The target is large ribosomal subunit protein eL18 from Methanosarcina acetivorans: MGKKSLVKLTRKTNPRIVSLILTLKERANGDSAPIWKDIAKRLEAPSRNYAAVNISKINRHTAEDDVLLIPGKVLGAGLLDHPVTIAALTFSDSAFEKITEAGGKCLSLEEIMEANPKGSGIRIFR

Starting antibody Fv, numbered sequentially along each chain: VH: EVQLVQSGAEVKKPGSSVKVSCKASGGSFVKSVISWVRQAPGQGLEWMGGILVQIGNTNYAQKFQGRVTITADESTSTAYMELSSLRSEDTAVYYCARKVRIDDKLDVSWGQGTLVTVSS VL: NFMLTQPHSVSESPGKTVTISCTRSSGRIISELLYWYQQRPGSAPTTVIYRASELHSGVPDRFSGSIDSSSNSASLTISGLKTEDEADYYCQSNDGKLRVQVFGGGTKLTVL

In silico complex, binder last:
């Protein structure tokens, strides 16, 4: 981890995000999985720059059984009419309900790393 | 070219288990959804369960919950269905089916089927 | 859970057009989740239609699919019938929330 990355990390006040960034970087090196390093870099940015994605955008740009990673928050505006699996930092209560009602699944970033350590086939969505 | 090749026919006794394999070629195995569907003699198609290979998430029909286990092995591009506590009513042809996106189109291919006969 | 109801059999002459219906008993039919399969005697199924109306690779364009929201049904239409179209046809969808996949009972198409 370079000096610039260490400085950005020490500026984060959320210990969950700090731990997550370190885990992502460790996983990227250990499994030769550059996707996790890319996500870690996105999370080192100020939180105002994190993705914020509504259900309606997900519905328009995904198909049945797609697996997405959103480096940020999933918001509840719109309708979802097919199952998708979504990993994100957070879900609004409405987003969680709509994803679940459509037969999808909500995961943490830690959970998707464990389920798919190499990150194969995961689509980053913002 | 997408292709699914299943293991050969089996004859089983009641109370035993069977494990049917389904080897996929073409397309991305990790991005695949693999379903298992059976067909008893003279009957229609019956969904048993499936697996989203990318994250290992499984889903089973209520009728088979507790008796069926579906797995996938990425290193060999092979999915498996194991059905336990076999009964004569489980005599059927067992199919795997695979959904995978190729160039923005969905490919839904079927294996050739595996006859499982359960008799005393 | 819901059921998908298909006619048990249909028949029509070569060159004519046939329509096979698939009616959902509860909840709305969702085009994203609707499939049609063909199964010739003694063979594995093959996929004809996905997403209610999209032709699977290699399927002739004389096959088509549609949704009728007012009857909560899907239709598979085959024009220019050929003797090789004689097969069983199944629709399939799922119960989003429960992720249970449901097949219709199947329709035997006879080409006379």
């Amino acid at each position: 981890m370079g000096k610039k990355s260490l400085v950005k990390l020490t500026r984060k006040t959320n210990p969950r995000i700090v731990s997550l960034i370190l885990t992502l970087k460790e996983r990227a090196n250990g499994d030769s999985a550059p996707i996790w390093k890319d996500i870690a870099k996105r999370l080192e940015a100020p939180s105002r720059n994190y993705a914020a994605v509504n259900i309606s955008k997900i519905n328009r740009h995904t198909a049945e059984d797609d697996v997405l990673l959103i480096p940020g928050k999933v918001l509840g505006a719109g309708l979802l009419d097919h199952p998708v699996t979504i990993a994100a930092l957070t879900f609004s209560d409405s987003a969680f309900e709509k994803i679940t009602e459509a037969g999808g699944k909500c995961l943490s970033l830690e959970e998707i790393m464990e389920a798919n350590p190499k990150g194969s086939g995961i689509r980053i969505f913002r | 070219e997408v292709q699914l090749v299943q293991s050969g026919a089996e004859v089983k006794k009641p109370g035993s288990s069977v494990k049917v394999s389904c080897k996929a070629s073409g397309g991305s195995f990790v991005k695949s959804v693999i379903s298992w569907v059976r067909q008893a003699p003279g009957q229609g198609l019956e969904w048993m369960g499936g697996i989203l290979v990318q994250i290992g998430n499984t889903n089973y029909a209520q009728k088979f919950q507790g008796r069926v286990t579906i797995t996938a092995d990425e290193s060999t591009s092979t999915a498996y269905m194991e059905l336990s506590s076999l009964r004569s009513e489980d005599t059927a042809v067992y199919y795997c089916a695979r959904k995978v996106r190729i160039d923005d189109k969905l490919d839904v291919s079927w294996g050739q089927g595996t006859l499982v006969t359960v008799s005393s | 859970n819901f059921m998908l109801t298909q006619p048990h059999s249909v028949s029509e002459s070569p060159g004519k057009t046939v329509t096979i219906s698939c009616t959902r008993s509860s909840g709305r039919i969702i085009s994203e989740l609707l499939y049609w399969y063909q199964q010739r005697p003694g063979s594995a199924p093959t996929t004809v239609i996905y997403r209610a109306s999209e032709l699977h690779s290699g399927v002739p364009d004389r096959f088509s699919g549609s949704i009728d929201s007012s009857s909560n049904s899907a239709s598979l239409t085959i024009s220019g019938l050929k003797t090789e179209d004689e097969a069983d046809y199944y629709c399939q969808s799922n119960d989003g929330k429960l992720r249970v996949q449901v097949f219709g009972g199947g329709t035997k198409l006879t080409v006379l």

Every structure here is a prediction, and every statement about binding is inferred from those models rather than measured.

The first variant combines heavy-chain V30I in CDR-H1, heavy-chain Q54V and N57D in CDR-H2, and light-chain G96K in CDR-L3. Beforehand, V30 rests on target S120, while Q54 lies against target V67 and G121 and hydrogen-bonds to the backbone of S120 and G121. N57 only grazes target K105, and G96 shares a backbone hydrogen bond with target G103.

This variant is predicted to bind more tightly and becomes the baseline. I30 covers both S120 and G121. V54 gives up the glutamine's side-chain hydrogen bonds but keeps its packing and a backbone bond to target N116. D57 forms a salt bridge with K105, and K96 trades the G103 bond for contact with target A102. The new charge pair and added packing are plausible contributors, though no single substitution can be credited.

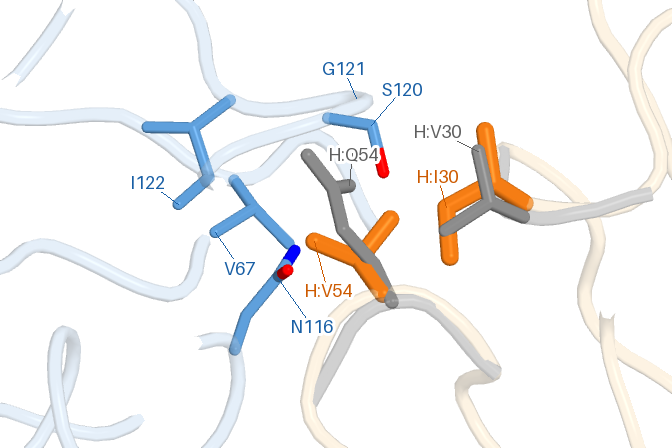
Heavy-chain Q54V and V30I beside target V67, N116, S120 and G121, with old side chains in gray, new ones in orange and target residues in blue. Throughout, dashed lines are the polar contacts of just the one model drawn; the text counts only contacts that most of the models share.

Heavy-chain D107E lengthens an acidic CDR-H3 residue that has no lasting contact with the target. The substitution is predicted to be tolerated, with no clear gain, so the baseline stays. The glutamate does not engage the target either, which probably explains why the extra length matters little.

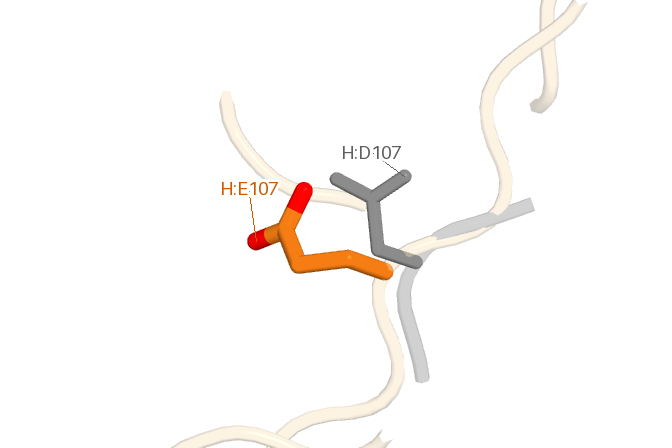
Heavy-chain D107E, with no target residue near enough to be drawn.

The next variant carries heavy-chain K31E in CDR-H1 with L52K, V54E and I55Q in CDR-H2. In the baseline, K31 touches target G121, L52 touches target V67, V54 touches both, and I55 sits against target T85, I112 and A115. The result is a far poorer predicted binder and is dropped. It cannot be placed reliably on the target, so its contacts are unknown. Charged and polar groups facing a largely nonpolar patch are a likely cause, but their separate effects cannot be told apart.

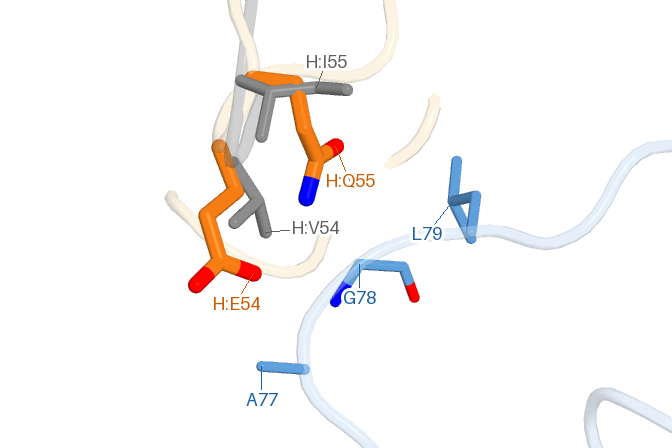
Heavy-chain I55Q and V54E, with the old binder overlaid on the new pose near target A77, G78 and L79.

Light-chain R99E reverses a charge in CDR-L3. The arginine hydrogen-bonds to the backbone of target G103 and lies against G103 and K105, close to that lysine's positive charge. The variant is predicted to bind more weakly, and R99 stays. E99 keeps only the packing against G103 and forms no salt bridge with K105, while heavy-chain D57 loses its packing on that lysine. The arginine's reach and hydrogen bond appear to be worth more than relief from the repulsion.

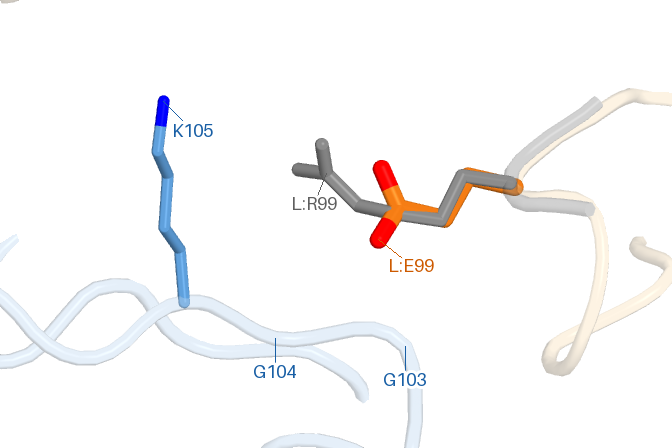
Light-chain R99E next to target G103, G104 and K105.

Heavy-chain L52Y puts an aromatic ring in CDR-H2, where leucine rests on target V67. The modelled interface deteriorates sharply, and the baseline is unchanged. Y52 contacts and hydrogen-bonds to target D65 instead, while heavy-chain V54, I55 and D57 lose packing against target G121, A115 and K105, respectively. The larger side chain may unseat the rest of the loop, at a cost that a new hydrogen bond does not repay.

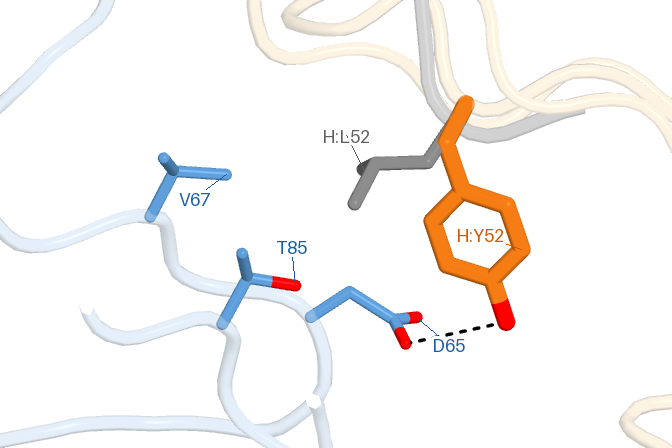
Heavy-chain L52Y among target D65, V67 and T85.

In CDR-H1, heavy-chain V33R replaces a valine that touches target D65. This is predicted to be slightly advantageous and joins the baseline. R33 keeps the contact and adds a salt bridge, so the acid now has a complementary partner at this position. Heavy-chain L52 shifts from target V67 to D65, and heavy-chain I55 loses target A115, which may offset part of the gain.

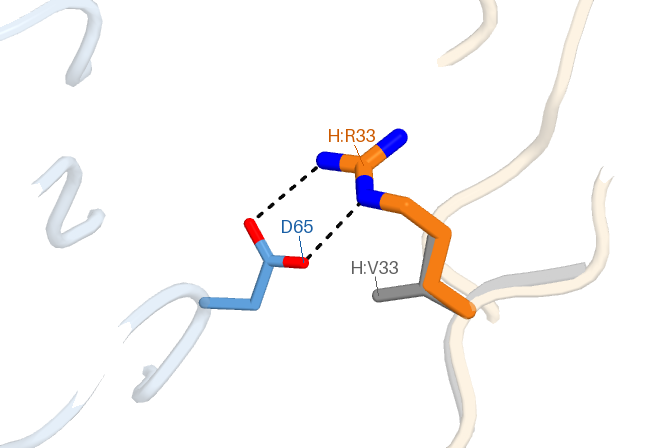
Heavy-chain V33R beside target D65.

Heavy-chain L52H changes the CDR-H2 leucine, which now lies against target D65. The variant is a poorer predicted binder, so leucine is retained. H52 still touches D65 and hydrogen-bonds to its backbone, but heavy-chain I30 loses target G121 and light-chain R99 loses its packing on target K105. As with tyrosine, a polar ring here seems to gain a local bond while disturbing the fit elsewhere.

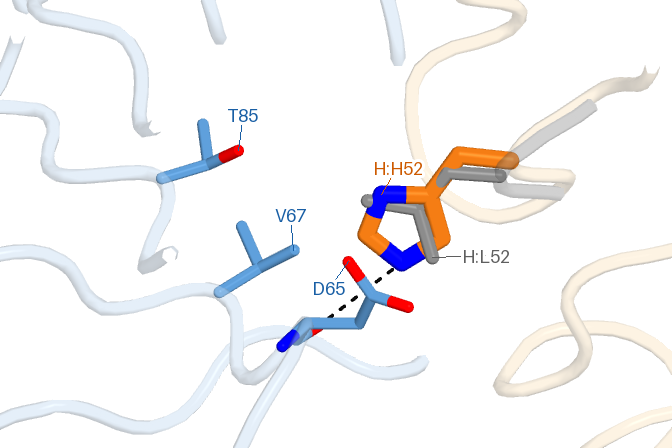
Heavy-chain L52H with target D65, V67 and T85.

Light-chain K96P places proline in CDR-L3, where lysine leans on target A102. Predicted binding is essentially unchanged, and the baseline keeps K96. Proline makes the same contact, suggesting that this position supplies a little packing and does not need a positive charge.

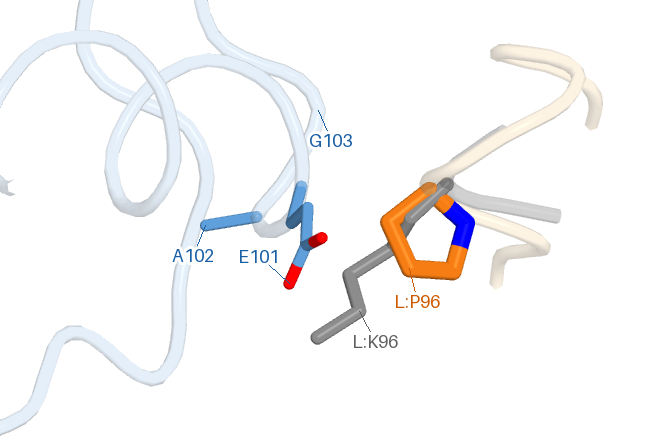
Light-chain K96P near target E101, A102 and G103.

Another variant joins heavy-chain V54N, I55A and D57W in CDR-H2 with light-chain K96Y in CDR-L3. Of the residues replaced, V54 contacts target V67, N116 and G121, I55 touches target T85, D57 pairs with target K105, and K96 meets target A102. Binding is predicted to be far weaker, and none of the substitutions is kept. The model gives no trustworthy arrangement of the complex. Removing nonpolar surface from CDR-H2 and replacing its acid with a bulky ring could both contribute.

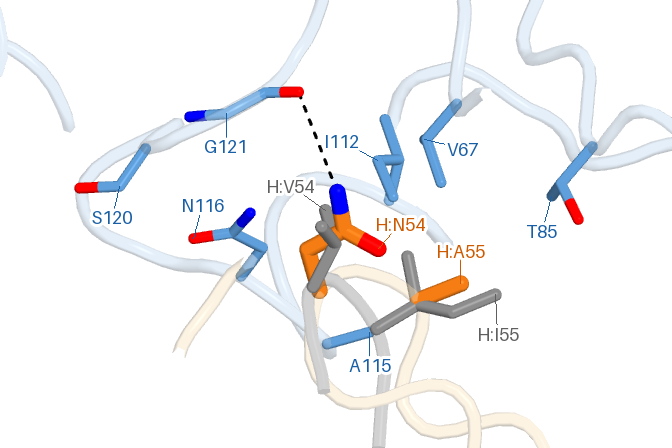
Heavy-chain V54N and I55A with target V67, T85, I112, A115, N116 and G121.

Heavy-chain I55H and D57Y come next, together with light-chain E32R in CDR-L1 and K96L in CDR-L3. In the baseline, I55 meets target T85, D57 forms its salt bridge with target K105, E32 sits near the like-charged target D81, and K96 touches target A102. The combination is predicted to be severely damaging and is set aside.

Its new contacts are nonetheless plentiful. R32 forms a salt bridge with D81 and hydrogen-bonds to target H82 and the backbone of target N59 and T62. H55 hydrogen-bonds to T85 and reaches target L107, Y57 hydrogen-bonds to K105, and L96 stays on A102. However, the K105 salt bridge is gone, as is the backbone bond from heavy-chain V54 to target N116. Disruption of CDR-H2 may outweigh the additions, although the contacts do not identify the cause.

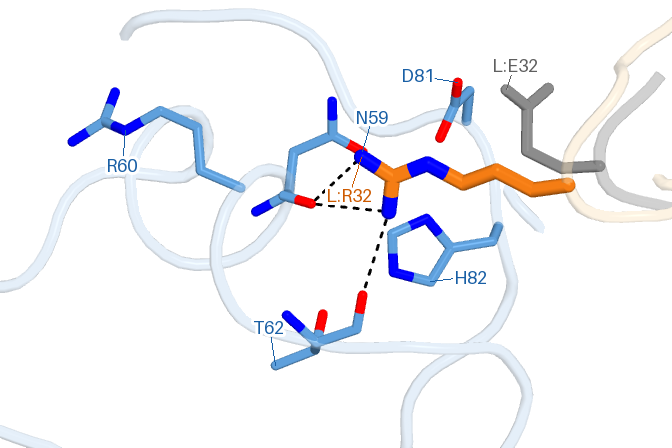
Light-chain E32R among target N59, R60, T62, D81 and H82.

Heavy-chain R101W replaces a CDR-H3 arginine that touches target A63 and forms a salt bridge with target D66. The modelled interface deteriorates slightly, so arginine stays. W101 keeps the A63 contact and hydrogen-bonds to the backbone of target E64, which may partly compensate for the lost charge pair.

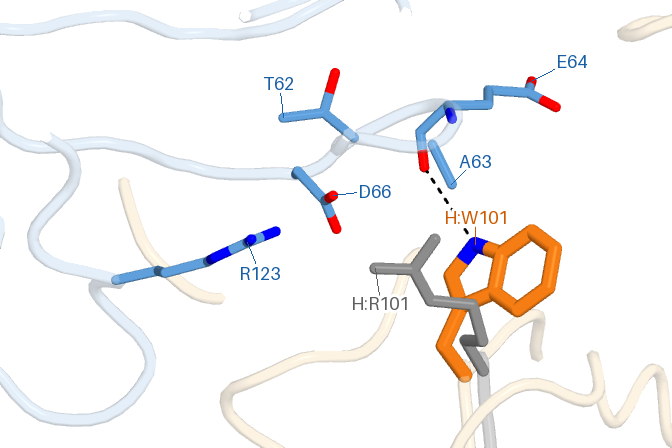
Heavy-chain R101W near target A63, E64, D66 and R123.

In CDR-L3, light-chain N94F replaces an asparagine that hydrogen-bonds to target E64. The variant is a slightly better predicted binder and becomes the baseline. The phenyl ring settles against target P83 and G103, and heavy-chain I55 regains target A115. Nonpolar packing against the proline seems to be worth a little more than the hydrogen bond it replaces.

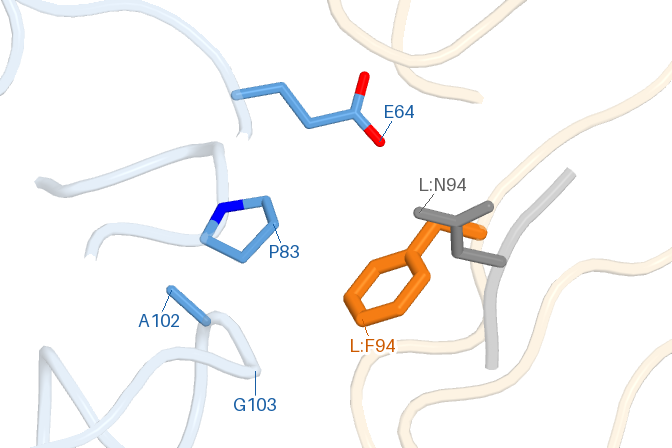
Light-chain N94F with target E64, P83, A102 and G103.

Light-chain I30S shrinks a CDR-L1 residue that only brushes target D81. The design is predicted to bind slightly more tightly, and the substitution is carried forward. Serine is just as marginal a contact. Nearby, light-chain E32 shifts its packing from target H82 to D81, and heavy-chain L52 regains target D65, a contact it lost with light-chain N94F. These shifts do not clearly explain the gain, though a small polar residue may suit this edge of the interface.

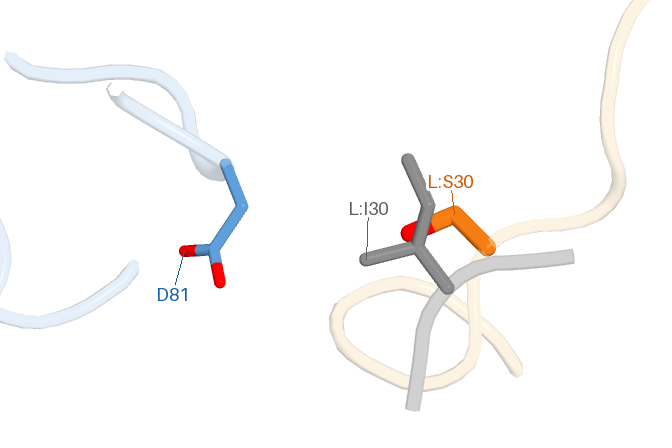
Light-chain I30S beside target D81.

Heavy-chain V54A trims the CDR-H2 valine that lies against target V67 and G121 and bonds through its backbone to target N116. Predicted binding is about level, and valine remains in the baseline. Alanine loses the packing but keeps the hydrogen bond, so the backbone may matter more here than side-chain size.

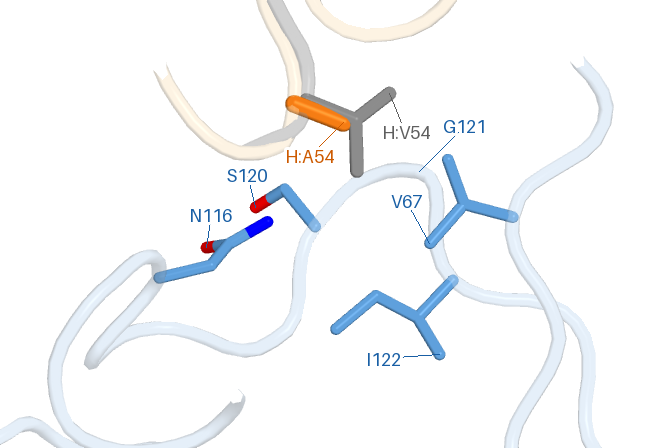
Heavy-chain V54A near target V67, N116, S120 and G121.

Heavy-chain I55V shortens the neighbouring isoleucine, which spans target T85, I112 and A115. The substitution is predicted to be tolerated without benefit and is not adopted. V55 touches only I112, while heavy-chain K99 gains salt bridges with target E64 and D65. A smaller branched hydrophobic residue appears sufficient, perhaps helped by those added pairs.

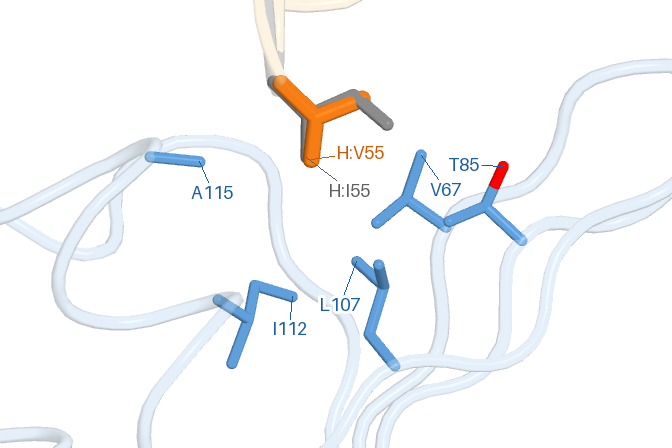
Heavy-chain I55V among target V67, T85, L107, I112 and A115.

The best design overall carries heavy-chain V30I, V33R, Q54V and N57D with light-chain I30S, N94F and G96K. It is a far better predicted binder than the start, and its interface is modelled with confidence.

Its sequence is: VH: EVQLVQSGAEVKKPGSSVKVSCKASGGSFIKSRISWVRQAPGQGLEWMGGILVVIGDTNYAQKFQGRVTITADESTSTAYMELSSLRSEDTAVYYCARKVRIDDKLDVSWGQGTLVTVSS VL: NFMLTQPHSVSESPGKTVTISCTRSSGRISSELLYWYQQRPGSAPTTVIYRASELHSGVPDRFSGSIDSSSNSASLTISGLKTEDEADYYCQSFDKKLRVQVFGGGTKLTVL

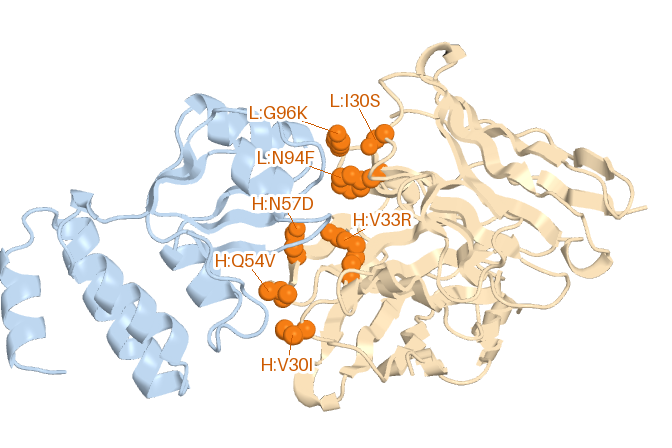
The whole final complex, with the target in pale blue, the binder in pale orange and side chains that differ from the start as orange spheres.

Against this target, the predictions favor an aliphatic CDR-H2 surface flanked by complementary charges. Heavy-chain L52, V54 and I55 cover target V67, T85, I112, A115 and G121, with a backbone bond to target N116, and heavy-chain I30 and K31 extend the packing around target S120 and G121. Leucine is preferred at heavy-chain 52, whereas 54 accepts alanine and 55 accepts valine. Arginines at heavy-chain 33 and 101 each give a slight advantage opposite target D65 and D66. Heavy-chain D57 suits target K105, although no variant tests it alone.

On the light chain, the models favor R99 against the backbone of target G103 and, more mildly, phenylalanine at 94 against target P83 and serine at 30. Light-chain L33 and Y35 contact target E64 but are untested, and light-chain 96 can do without its charge. The predictions argue against polar rings at heavy-chain 52, an acid at light-chain 99, and several polar or bulky substitutions in CDR-H2 at once, even when they bring new hydrogen bonds.